Student: The target is PTS sugar transporter subunit IIA from Bacillota: MFELFKKSKKVDMNIYSPVDGYCEAITKCSDGVFSSKMMGDGFLIQPTENIIKSTCDGEIQMIFPSKHAVGIKMKDGLEVMIHIGIDTVKLNGQGFKQLIKPNTKVQIGTPLIELDMDYLQSQDIDLSVIVVMSNEVNGSYQIENLNKKVEAGMRIIKRE

The starting binder is this nanobody: EVQLVESGGGLVQAGDSLRLSCTASGRIFSFSIMAWFRQAPGKEREFVSVIGWSGGSTDYADSVRGRFSISADSAKNTVYLQMNSLKPEDTAVYYCAVILLPYIRGGTYRGEYYHWGQGTQVTVSS

Computed backbone of the complex, before any changes:
Amino acid sequence: MFELFKKSKKVDMNIYSPVDGYCEAITKCSDGVFSSKMMGDGFLIQPTENIIKSTCDGEIQMIFPSKHAVGIKMKDGLEVMIHIGIDTVKLNGQGFKQLIKPNTKVQIGTPLIELDMDYLQSQDIDLSVIVVMSNEVNGSYQIENLNKKVEAGMRIIKRE
Amino acid sequence: EVQLVESGGGLVQAGDSLRLSCTASGRIFSFSIMAWFRQAPGKEREFVSVIGWSGGSTDYADSVRGRFSISADSAKNTVYLQMNSLKPEDTAVYYCAVILLPYIRGGTYRGEYYHWGQGTQVTVSS
Repeated sequence: MFELFKKSKKVDMNIYSPVDGYCEAITKCSDGVFSSKMMGDGFLIQPTENIIKSTCDGEIQMIFPSKHAVGIKMKDGLEVMIHIGIDTVKLNGQGFKQLIKPNTKVQIGTPLIELDMDYLQSQDIDLSVIVVMSNEVNGSYQIENLNKKVEAGMRIIKRE
Repeated sequence: EVQLVESGGGLVQAGDSLRLSCTASGRIFSFSIMAWFRQAPGKEREFVSVIGWSGGSTDYADSVRGRFSISADSAKNTVYLQMNSLKPEDTAVYYCAVILLPYIRGGTYRGEYYHWGQGTQVTVSS
């Protein structure tokens, strides 16, 4: 009788900060591929904590071999990429610890990657954590909380 | 695994146009860029043009800007390169590439992971 009743819990389609830090517009990214939005619209966080968490409810589609980037697919097909740092593939996985397997369902705040902050800071690299909506967004969205301190789990992209 | 097949190359005269196609078999992730590179005999492979797979943003090497146009049809898993006002200097093997996790270094597009096509020959005679 109550198949419609089981739908009372609405799926959260918003996108949240993956880490504590300072939130900036994607256009502030030091790499032109991201700042030009060639990879999609989004935001970046200058991190102050070492655990990178899921930005959304979804499923892990890919964890790149160097552990510096993770792709998540949301229920409506939106693909979200979390890219940790600039040019960090060159570290060959050093400083990154994978906490989750591919093809795993995740929710907002699920730990994904642990950073060795002492090591990474010693490498004189830009550790900006970049979050992009990498395919077409269904409906409208607004990007919130730019140019301020945020905590993991704070909403950054409000969808429709 | 992604496989890329280029087509549309050939022999043409200076001033002519050609349209190259590159069709991917397999999944292309939305966080990819599709790119054209070319390699003339005795030279290194060089960047020609790029398009963001989902966002549609484009960029071009200075040597082809204004003459070449890149476009994509995601429903057909295909990227196109329209080449107008061809010059003998455009003679090369043209390669399609899918680049994952791209970045810019030295005025060109590089990436963390590449898939390359086999290439298609374009020959421009005067």

Where do they meet?

Tutor: Numbering each chain sequentially, the binder's loops cover a hydrophobic patch formed by target Val33, Met38, Met62, Phe64 and Met81, with target Lys73, Glu79 and Asp87 nearby. All structures and binding changes here are computed, not measured.

Student: Binder Ser57, in CDR2, rests against target Met38. Assume Ser57→Lys is introduced. Is binding predicted to drop?

Tutor: No, it's predicted to rise, making this the running best. Lysine keeps that contact and reaches target Lys37, while binder Leu101 gains target His68. The longer side chain probably offers more packing surface.

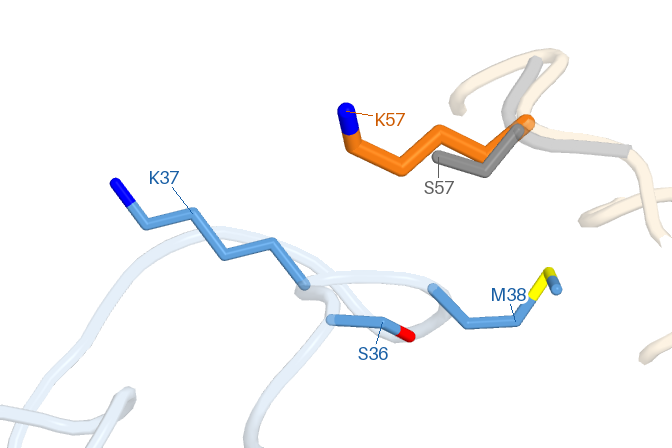
Ser57→Lys beside target Ser36, Lys37 and Met38, with the old side chain gray, the new one orange and target residues blue. Dashes in these pictures mark polar contacts in a single prediction; the text goes by what most predictions agree on, which may be fewer bonds.

Student: Ile51 in CDR2 only grazes target Met38. Does Ile51→Thr improve predicted binding?

Tutor: No, it stays roughly where it was, so Ile51 remains. Threonine is just as marginal a contact.

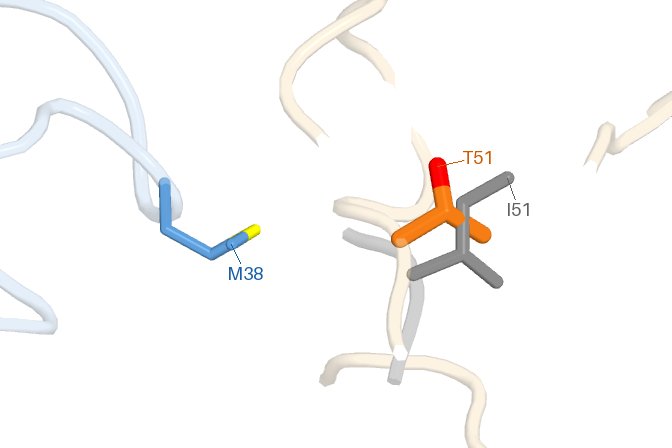
Ile51→Thr near target Met38.

Student: Ile33 in CDR1 touches target Met38, and Tyr113 in CDR3 lies against target Phe64 and Pro65. Should I worry about Ile33→Asn with Tyr113→Ile?

Tutor: Yes, binding is predicted to worsen, and neither is kept. Asn33 merely brushes target Met38 and Met39, Ile113 finds no stable partner, and binder Ile104 loses its backbone hydrogen bond to target Asp31. Lost hydrophobic packing at either edited position could be responsible.

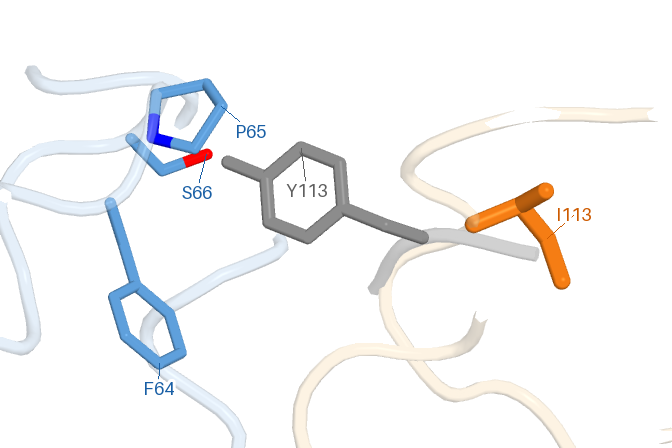
Tyr113→Ile near target Phe64, Pro65 and Ser66.

Student: Suppose that same tyrosine alone changes, Tyr113→Leu. Is binding predicted to fall?

Tutor: No, it's predicted to stay level, and Tyr113 stays. Leucine also loses steady contact, which hints that Asn33 hurts the previous variant, although leucine and isoleucine aren't interchangeable.

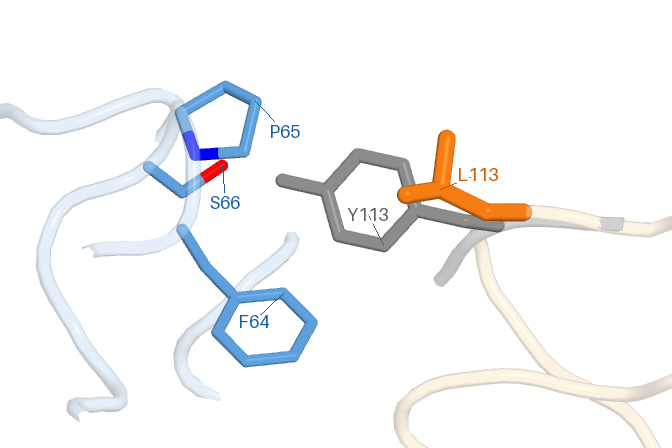
Tyr113→Leu near target Phe64, Pro65 and Ser66.

Student: Arg27 in CDR1 forms a salt bridge with target Glu79 but sits near target Lys73. Does Arg27→Asn help?

Tutor: No, predicted binding hardly moves, so Arg27 remains. Asparagine makes no lasting contact; losing an attraction and a repulsion together may cancel out.

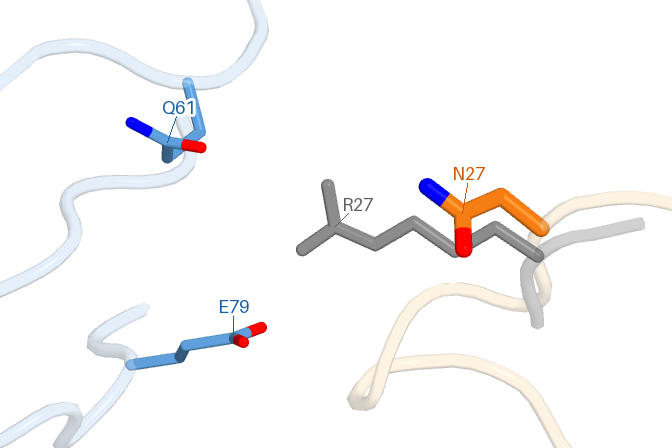
Arg27→Asn near target Gln61 and Glu79.

Student: Phe31 in CDR1 nestles against target Met62, Phe64 and Met81, while Thr58 in CDR2 skims target Met38. Might Phe31→Ser with Thr58→Tyr damage binding?

Tutor: Yes, it's predicted to weaken, and both are dropped. Ser31 only grazes target Met39 and Ser134, Tyr58 holds nothing steadily, and binder Leu101 and Tyr113 lose some packing. Removing the ring from the hydrophobic patch is the likelier cause, though it isn't isolated.

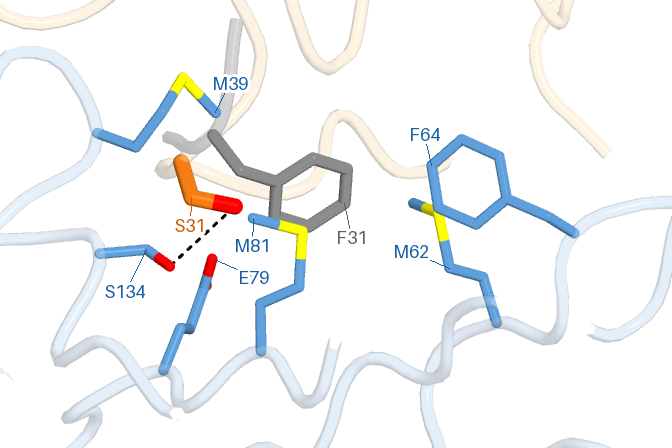
Phe31→Ser among target Met39, Met62, Phe64, Glu79, Met81 and Ser134.

Student: Neither Ile28 in CDR1 nor Trp53 in CDR2 consistently touches the target. With Ile28→Ala and Trp53→Arg, is binding predicted to drop?

Tutor: No, it's predicted to rise, and both join the running best. Ala28 stays out of contact, while Arg53 forms a salt bridge with target Glu79 and leans on target Asn135. Binder Arg27 gives up its own bridge, and binder Phe31 gains target Gln61, Gly71 and a backbone hydrogen bond to Glu79. The new charge pair plausibly helps, but Ala28 may also reshape CDR1.

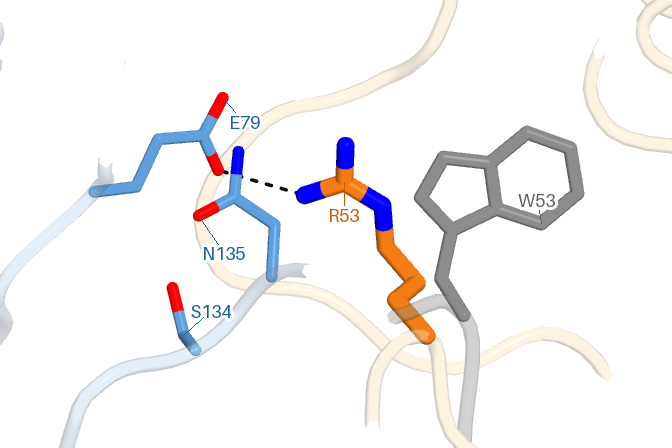
Trp53→Arg near target Glu79, Ser134 and Asn135, with the old binder laid onto the new pose.

Student: Binder Lys57 lies along target Lys37 and Met38. Does reverting it, Lys57→Ser, improve predicted binding?

Tutor: No, the prediction is worse, so Lys57 stays. Serine touches target Met38 and hydrogen-bonds to the backbone of target Lys37, but binder Phe31 and Ser54 lose hydrogen bonds. Lysine's reach again seems useful.

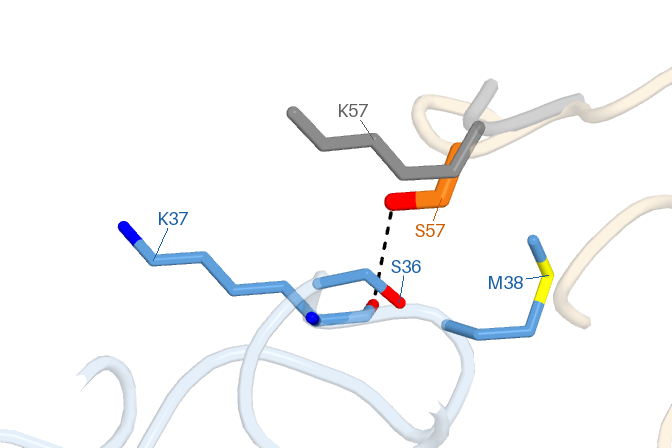
Lys57→Ser beside target Ser36, Lys37 and Met38.

Student: Gly55 in CDR2 brushes target Glu136, and Leu101 in CDR3 contacts target Phe64, Ala69 and Met81. Should Gly55→Glu with Leu101→Asn concern me?

Tutor: Yes, binding is predicted to worsen, and neither carries forward. Glu55 has no stable contact. Asn101 keeps target Phe64 and hydrogen-bonds to target His68 and His83, but leaves Ala69 and Met81. Burying a polar amide could be costly, as could placing an acid near target Glu136.

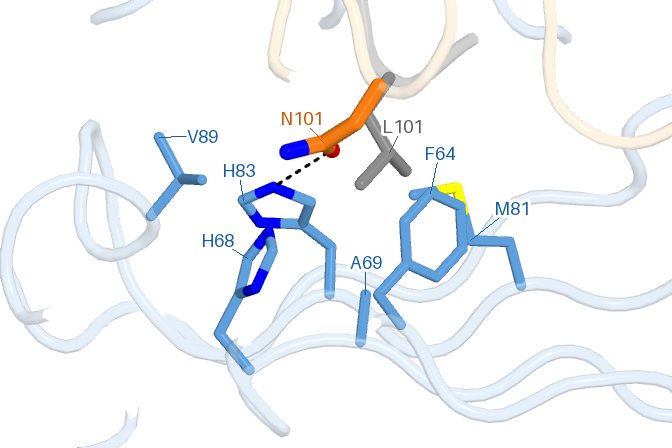
Leu101→Asn among target Phe64, His68, Ala69, Met81, His83 and Val89.

Student: Ser30 in CDR1 hydrogen-bonds to target Glu79, and binder Leu101 still has its hydrophobic contacts. Assume Ser30→Asp and Leu101→Gly. Is binding predicted to drop?

Tutor: No, it's predicted to rise greatly, giving a new running best. Asp30 forms a salt bridge with target Lys73, despite lying against the like-charged target Glu79. Gly101 scarcely reaches target Phe64, but binder Leu100 gains target Met62, and binder Glu112 packs against target His68 and hydrogen-bonds to His83. The bridge may help while glycine lets CDR3 settle closer.

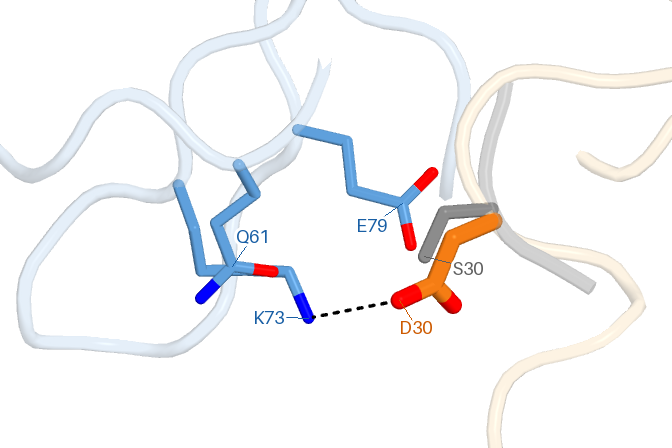
Ser30→Asp near target Gln61, Lys73 and Glu79.

Student: Binder Phe31 now sits among target strand residues including Met62, Ile72, Val80 and Met81, and Ser54 in CDR2 touches target Asn135. Does Phe31→Ser with Ser54→Phe help?

Tutor: No, predicted binding is far worse, and both are discarded. No reliable bound arrangement emerges, so there are no new contacts to interpret. Both variants with Ser31 suffer, suggesting the ring matters, but the bulky Phe54 could contribute.

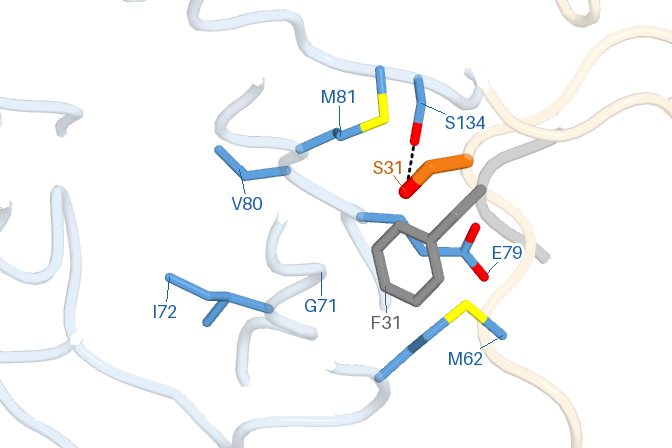
Phe31→Ser among target Met62, Gly71, Ile72, Glu79, Val80, Met81 and Ser134.

Student: Binder Tyr113 now contacts target Phe64, Pro65 and Val89 and hydrogen-bonds to target Ser66. I'm worried Tyr113→Val might wreck binding. Should I be?

Tutor: Yes, it's predicted to worsen sharply, so Tyr113 stays. Valine makes no steady contact, and hydrogen bonds from binder Glu112 to target His68 and from binder Gly55 to target Glu136 disappear. Valine is probably too short. Leucine's harmless loss of contact comes in an earlier design, where this position does less.

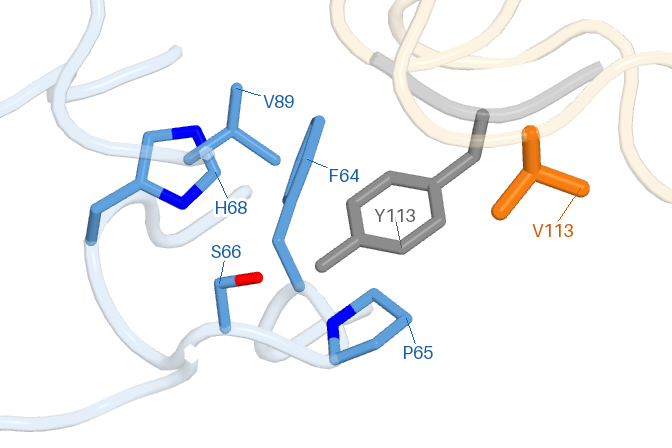
Tyr113→Val near target Phe64, Pro65, Ser66, His68 and Val89.

Student: Take Tyr113→Met instead, starting from those same contacts. Is binding predicted to fall?

Tutor: No, it's predicted to stay level, leaving the running best unchanged. Methionine keeps target Phe64 and Pro65 without bonding to Ser66, suggesting that packing matters more here than hydrogen bonds.

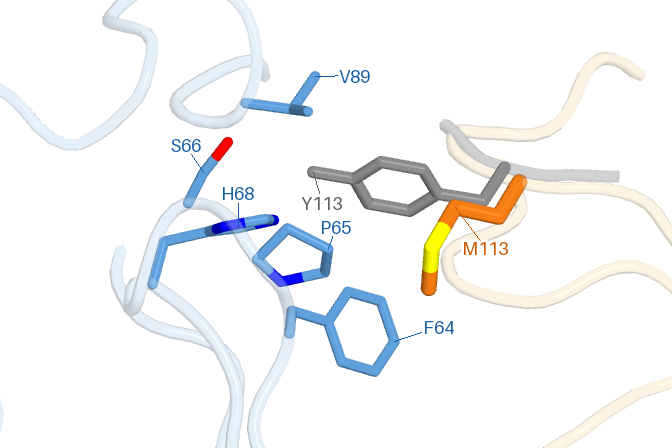
Tyr113→Met near target Phe64, Pro65, Ser66, His68 and Val89.

Student: Tyr103 in CDR3 lightly touches target Asp31 and Val33. Is Tyr103→Trp expected to make the binder stick better?

Tutor: No, predicted binding is about the same, and Tyr103 remains. The larger ring only skims the same residues, so its extra surface apparently goes unused.

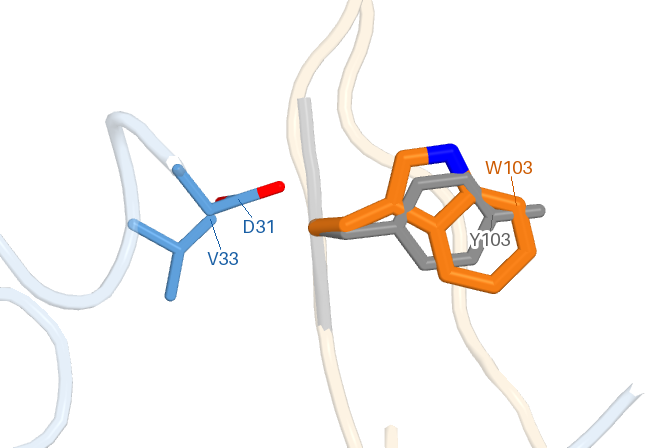
Tyr103→Trp near target Asp31 and Val33.

Student: Binder Asp30 pairs with target Lys73, close to target Glu79. Is Asp30→Asn cause for worry?

Tutor: Yes, binding is predicted to become far worse, so Asp30 stays. Asparagine still touches target Glu79 and hydrogen-bonds to target Gln61, but the salt bridge goes, and binder Ile33 and Arg53 lose packing. Since the two side chains have similar shapes, the charge probably makes the difference.

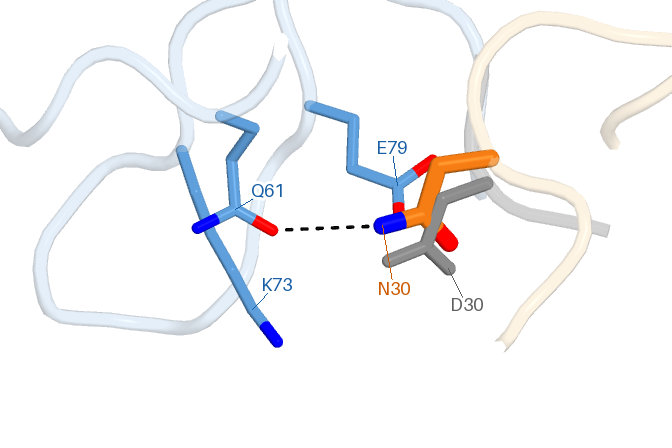
Asp30→Asn near target Gln61, Lys73 and Glu79.

Student: Which design is best overall?

Tutor: The one carrying Ile28→Ala, Ser30→Asp, Trp53→Arg, Ser57→Lys and Leu101→Gly. Its interface is confidently modelled, and it's predicted to bind far better than the start. Its sequence is: EVQLVESGGGLVQAGDSLRLSCTASGRAFDFSIMAWFRQAPGKEREFVSVIGRSGGKTDYADSVRGRFSISADSAKNTVYLQMNSLKPEDTAVYYCAVILGPYIRGGTYRGEYYHWGQGTQVTVSS

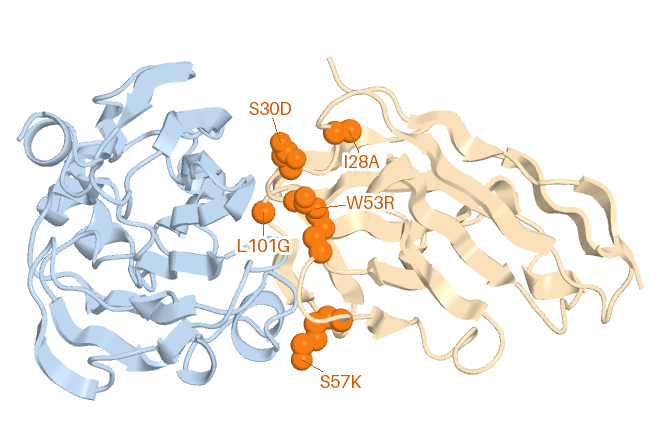
The whole final complex, with the target pale blue, the binder pale orange and side chains that differ from the start as orange spheres.

Student: What does this target want from a binder?

Tutor: The predictions favor hydrophobic packing bordered by matched charges. On the binder, that means an aromatic ring at 31 against target Met62 and Met81, tyrosine or methionine at 113 against target Phe64 and Pro65, and lysine at 57 and probably a hydrophobic residue at 33 over target Met38. They favor an acid at binder position 30, facing target Lys73. Binder Arg53, facing target Glu79, and Gly101 also appear suitable, though neither edit is seen alone.

Binder Arg105 pairs with target Asp87, and binder Glu112 bonds to target His68 and His83, but no variant tests either. The predictions argue against neutralizing binder Asp30, shortening Lys57 to serine or Tyr113 to valine and, less certainly, putting small polar residues at 31 or 33. The swaps at binder positions 27, 51 and 103 bring no predicted gain.